Biochemist: The target is a PD(D/E)XK endonuclease domain-containing protein from Alphaproteobacteria, possibly just one domain of it: MTEERREVSAARSNAGNTHIAGEMFVAAELAKRGYSVSLTMGNAKAVDLFAERNGNAICIQVKAIAHKRNVGWPLPFNKAKIIDKVLYVCVILNEVGEAPTYYVLPPHEVRERGRWYTNRAILDIGRLRGSGFEGAWHLIDAALRQAD

The starting design is an 89-residue minibinder: SKPNGGTLAIHFLPKDNILTIRALEIGSGKPPKIYKIPIKGLSDAEAKKSAEKTAEKIYEKYKDKFGLTLAHKNRIRLLILYILLEVKN

Which site are we discussing?

Structural biologist: It spans the target's helical stretches from Glu4 to Ala11 and Ile20 to Lys32, plus the strand from Ser36 to Met41 and nearby residues. All structures and outcomes here are computed predictions, not measurements.

Biochemist: What happens with Leu79 to Ala, in the binder's second helix?

Structural biologist: Leu79 has no contacts to describe, since the starting design cannot be placed reliably. With the edit, computed binding goes up sharply. Ala79 rests against the target's Met24, and its small size probably lets the helix settle close. This becomes the current lead.

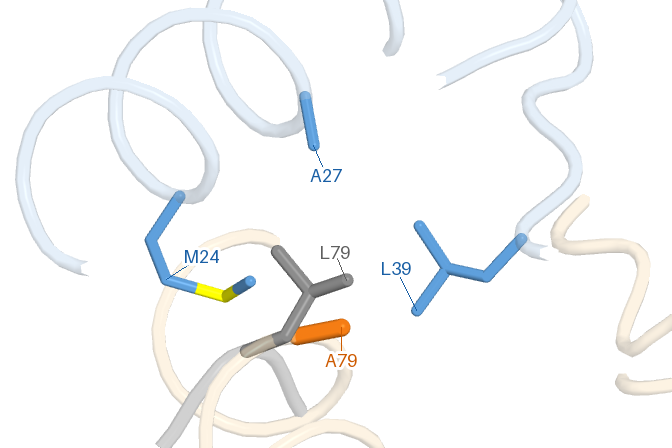
Leu79 to Ala, with the old side chain gray, the new one orange, and target Met24, Ala27 and Leu39 blue. In every panel, a dashed line is a polar contact in that particular model; the text follows the consensus of the predictions, so the two can differ.

Biochemist: And Leu42 to Ile, in a binder loop?

Structural biologist: Leu42 makes no lasting contact with the target. The edit is predicted to be beneficial and is carried forward. Ile42 makes none either, but binder Asp44 now bonds to target Thr2 and Arg5, and binder Arg77 forms a salt bridge with target Glu7. The effect is presumably indirect.

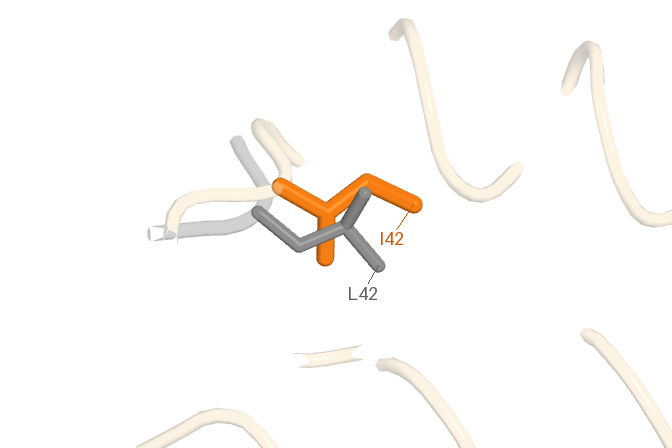
Leu42 to Ile, with no target residue near enough to draw.

Biochemist: What about Ala79 to Met?

Structural biologist: Ala79 sits against target Met24. The variant is far inferior by the score. Methionine reaches target Ala27 and Leu39 as well, but binder Arg75 loses its hold on target Leu39, Thr40 and Asp48. Like the original leucine, it seems too bulky here.

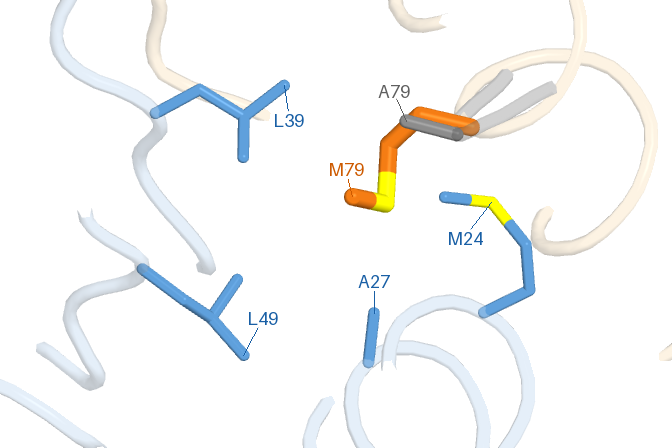
Ala79 to Met, beside target Met24, Ala27 and Leu39.

Biochemist: How does Arg75 to His fare, in the same helix?

Structural biologist: Arg75 forms a salt bridge with target Glu23, lies against Leu39, and hydrogen-bonds to the backbone of Thr40 and Asp48. Computed binding goes down steeply. Histidine hydrogen-bonds to Glu23 and touches target Ile20 and Met41, but, shorter and mostly uncharged, it apparently cannot replace arginine's network.

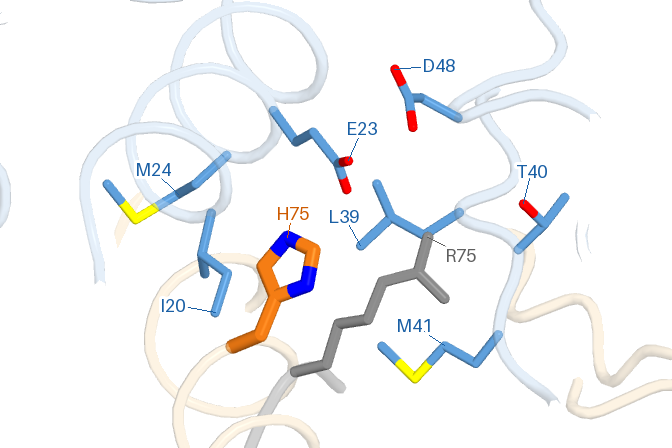
Arg75 to His, among target Ile20, Glu23, Leu39, Thr40, Met41 and Asp48.

Biochemist: Farther along that helix, what does Glu86 to Ile do?

Structural biologist: Glu86 lies against target Ala28 and Lys32 and pairs with the lysine's charge, though the like-charged Glu29 is close. The edit is predicted to be strongly deleterious. Isoleucine keeps the packing, so losing the salt bridge is a likely cause. Binder Asp44 also lets go of target Thr2 and Arg5.

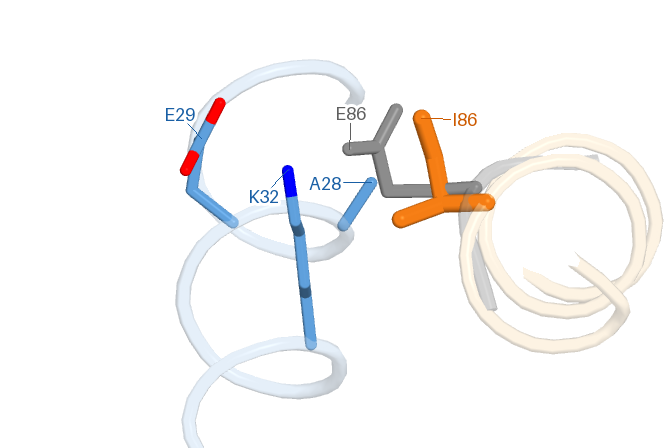
Glu86 to Ile, near target Ala28, Glu29 and Lys32.

Biochemist: What about Leu78 to Ile?

Structural biologist: Binder Leu78 nestles against target Met24. Computed binding goes down a long way, and the variant has no reliable placement. Contacts therefore cannot explain it, though isoleucine branches nearer the backbone and may fit this helical position poorly.

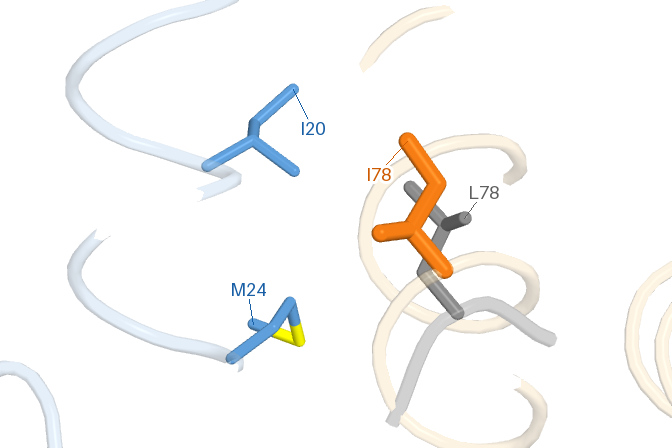
Leu78 to Ile, near target Ile20 and Met24.

Biochemist: And Glu86 to Asp?

Structural biologist: Glu86 again starts with its packing on target Ala28 and its salt bridge to Lys32. This variant is much inferior by the score, with no trustworthy pose. The charge is unchanged, so glutamate's extra reach or its greater preference for helices may matter too.

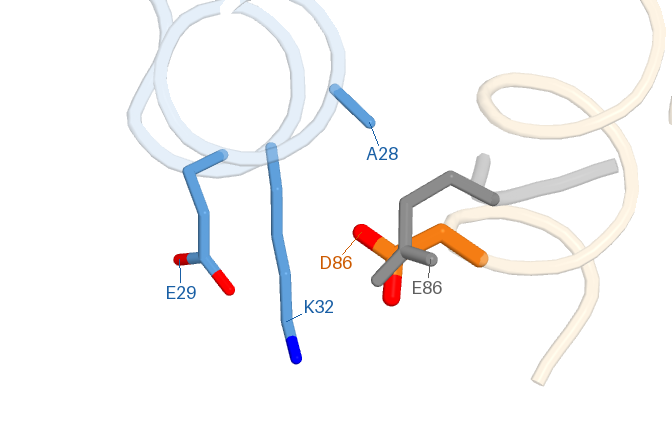
Glu86 to Asp, near target Ala28, Glu29 and Lys32.

Biochemist: In the binder's first strand, how does His11 to Phe do?

Structural biologist: His11 hydrogen-bonds to target Ser36 and Glu52. The edit is predicted to be highly deleterious. Phenylalanine leans on target Ser38 but cannot make those bonds, which suggests this polar patch wants a polar partner.

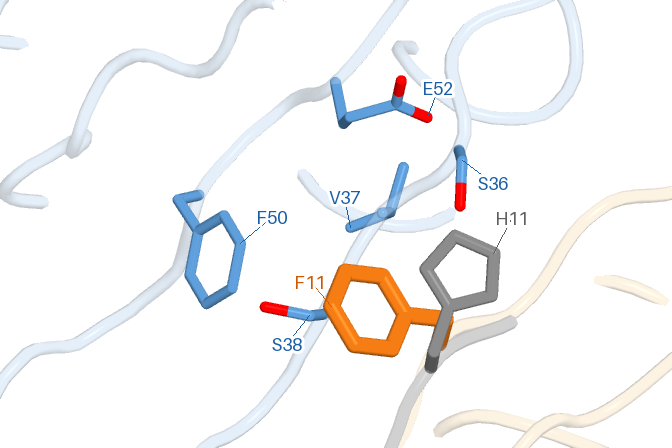
His11 to Phe, beside target Ser36, Ser38 and Glu52.

Biochemist: What comes of Leu85 to Arg, in the second helix?

Structural biologist: Leu85 rests on target Arg5 and hydrogen-bonds to it through the backbone. Computed binding goes down. The new arginine lies against target Glu4 instead, and binder Asp44 loses target Thr2 and Arg5. A positive charge so near Arg5 may be unwelcome.

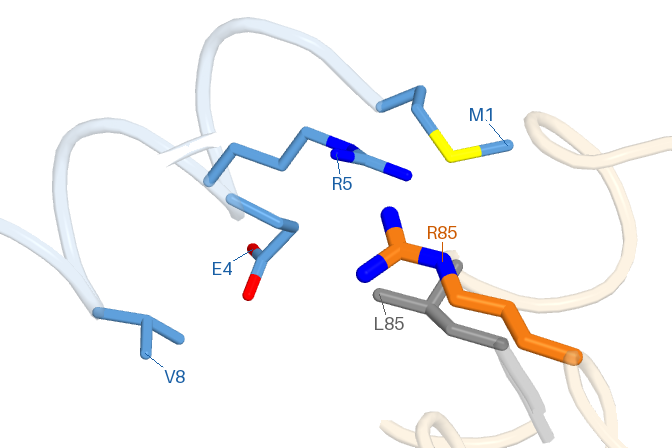
Leu85 to Arg, near target Glu4, Arg5 and Val8.

Biochemist: What about Glu86 to His?

Structural biologist: The glutamate supplies the salt bridge to target Lys32. By the score, histidine is greatly inferior. It still touches target Ala28 and Lys32 and adds a hydrogen bond to Glu4, but the bridge is gone. All three replacements point to a need for both negative charge and length.

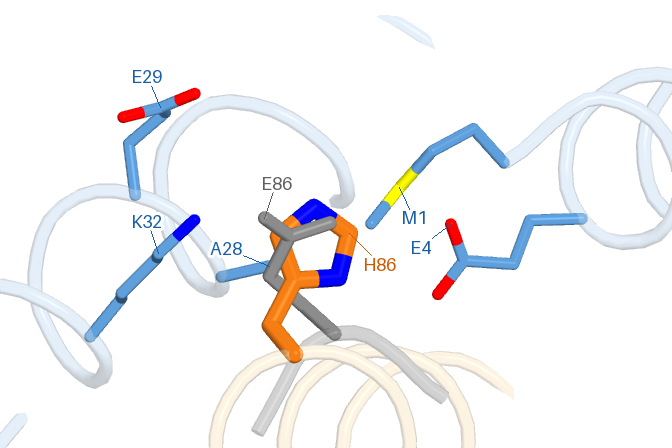
Glu86 to His, with target Glu4, Ala28, Glu29 and Lys32.

Biochemist: And Arg75 to Gln?

Structural biologist: Arg75 links target Glu23, Leu39 and the backbone of Thr40 and Asp48. Computed binding goes down heavily. Glutamine hydrogen-bonds to Glu23 and touches target Ile20, Met24 and Met41. As with histidine, a neutral hydrogen bond seems a poor substitute for a long, charged side chain.

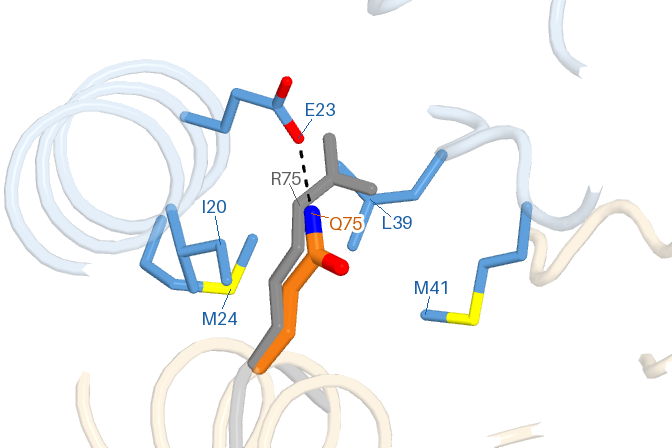
Arg75 to Gln, with the old binder laid onto the new pose, near target Ile20, Glu23, Met24 and Met41.

Biochemist: How does Leu8 to Gly turn out, in the first strand?

Structural biologist: Leu8 pairs backbone to backbone with target Met41. The prediction is that the edit is very deleterious. Glycine keeps that bond, but binder Gly6, Thr7 and His72 lose their contacts with target Asn43, Thr40 and Met41, respectively. Removing the side chain probably loosens the strand.

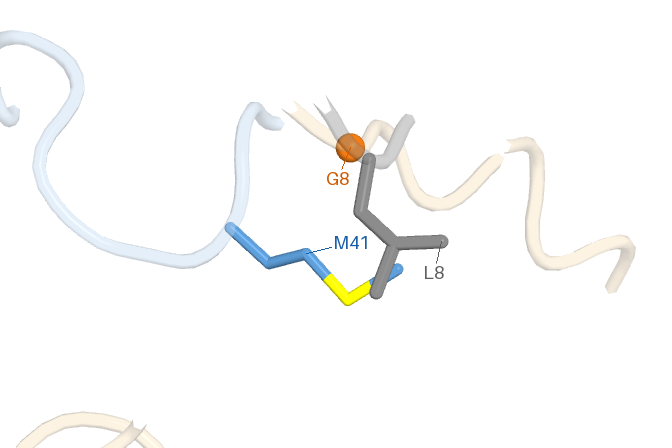
Leu8 to Gly, beside target Met41.

Biochemist: What does Lys48 to Trp do, in the binder's first helix?

Structural biologist: Lys48 touches target Glu4. The edit is predicted to be neutral, so the current lead stays. Tryptophan finds no stable contact, and the salt bridges to target Arg5 and Glu7 disappear. The contacts do not explain why that costs so little.

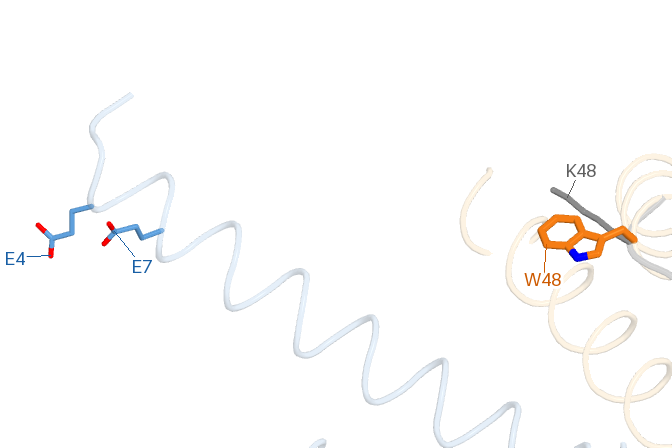
Lys48 to Trp, near target Glu4 and Glu7.

Biochemist: And Leu81 to Tyr, in the second helix?

Structural biologist: Leu81 sits against target Val8. Here computed binding goes down markedly. Tyrosine turns to target Thr2 and Glu4, and binder Leu85 loses its bond to target Arg5. New salt bridges to Glu4 appear, but apparently do not make up for the lost hydrophobic fit.

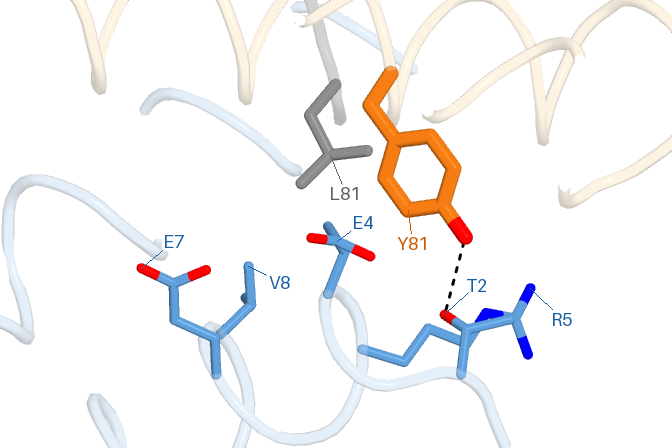
Leu81 to Tyr, among target Thr2, Glu4, Arg5 and Val8.

Biochemist: What about Thr7 to His, in the first strand?

Structural biologist: Thr7 lies against target Thr40. The variant is inferior by the score. Histidine makes no consistent contact, and binder Gly6 loses its backbone bond to target Asn43. Threonine's compact, branched shape probably suits the strand better.

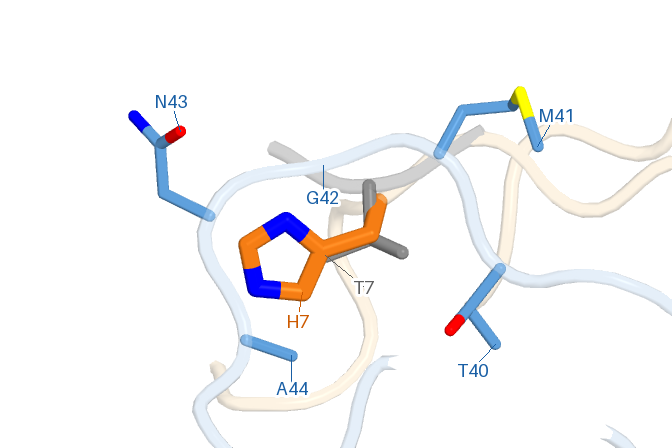
Thr7 to His, near target Thr40, Met41 and Asn43.

Biochemist: How does Arg75 to Ser fare?

Structural biologist: Arg75 reaches both target Glu23 and the strand around Leu39. This edit is predicted to be severely deleterious. Serine only grazes target Ile20, and binder Ala79 and Tyr82 come off target Met24. Arginine appears to help seat the whole helix.

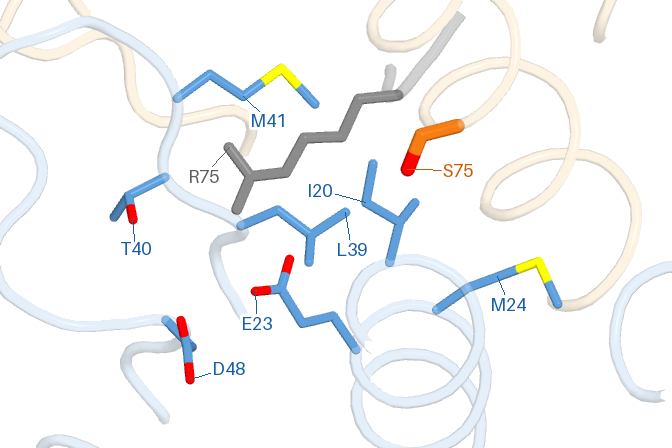
Arg75 to Ser, with target Ile20, Glu23, Met24 and Leu39.

Biochemist: And Pro14 to Val, in the first strand?

Structural biologist: Pro14 touches target Ala31. Computed binding goes up, making this the current lead. Valine keeps that contact, while binder His11 moves from target Ser36 and Glu52 to Ser38, and binder Tyr82 gains target Ala21. Valine favors strands more than proline does, which may ease the pairing.

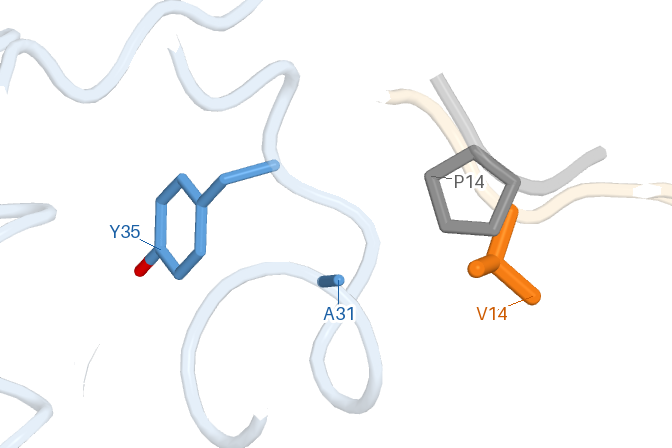
Pro14 to Val, near target Ala31 and Tyr35.

Biochemist: What happens with Gly6 to Thr, in the loop before that strand?

Structural biologist: Gly6 only brushes target Met41, Gly42 and Asn43. By the score the two designs are about level, and the edit is not kept. Threonine merely skims Met41 and Gly42, so this side chain probably contributes little.

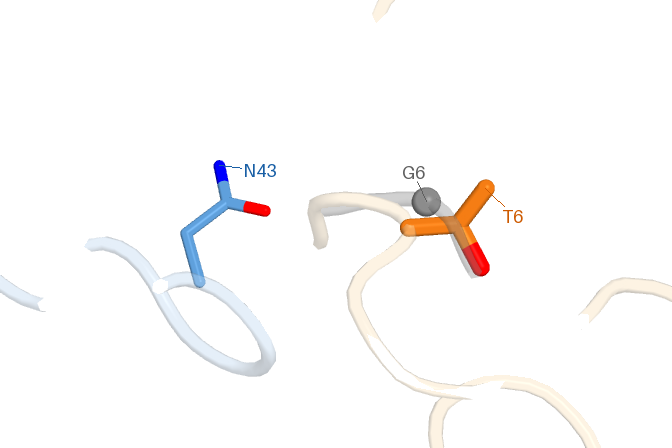
Gly6 to Thr, beside target Asn43.

Biochemist: What about Leu81 to Arg?

Structural biologist: Leu81 still rests on target Val8. Computed binding goes down by a wide margin. Arginine finds no steady partner despite the nearby glutamates, and binder His11, Val14 and Asp44 lose contacts. Together with tyrosine, this suggests Val8 wants a medium-sized, nonpolar neighbor.

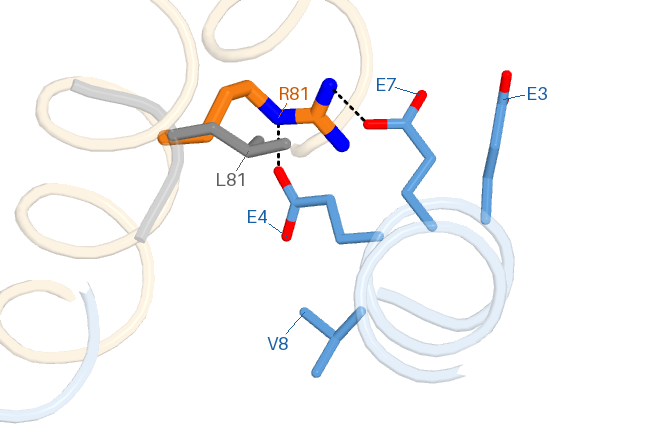
Leu81 to Arg, near target Glu4, Glu7 and Val8.

Biochemist: Which design comes out best overall?

Structural biologist: The one carrying Leu79 to Ala, Leu42 to Ile and Pro14 to Val. It is far superior to the start by the score, and its predicted interface is confident: SKPNGGTLAIHFLVKDNILTIRALEIGSGKPPKIYKIPIKGISDAEAKKSAEKTAEKIYEKYKDKFGLTLAHKNRIRLAILYILLEVKN

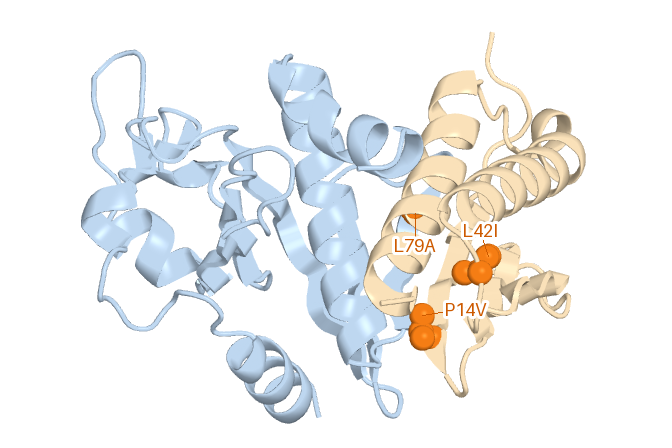
The final complex, with the target pale blue, the binder pale orange, and side chains that differ from the start as orange spheres.

Biochemist: So what does this target want from a binder?

Structural biologist: The predictions favor a strand and a helix working together. Binder Leu8, Ile10 and Phe12 pair through their backbones with target Met41, Leu39 and Val37. That strand does best with threonine at 7, a hydrogen-bonding histidine at 11 and valine at 14.

Along the binder's helix, the predictions favor Leu78 and Tyr82 against target Met24, a small residue at 79, Leu81 on target Val8, and Leu85 by target Arg5. They also favor long, charged side chains at two anchors: Arg75 for target Glu23, and Glu86 for target Lys32. Off the interface, isoleucine is preferred at 42, while positions 6 and 48 tolerate the edits tried.

They argue against bulk at 79, glycine at 8, large polar residues at 81, arginine at 85, and shortening or neutralizing either anchor. Even conservative edits, such as isoleucine at 78 or aspartate at 86, can carry a large predicted cost.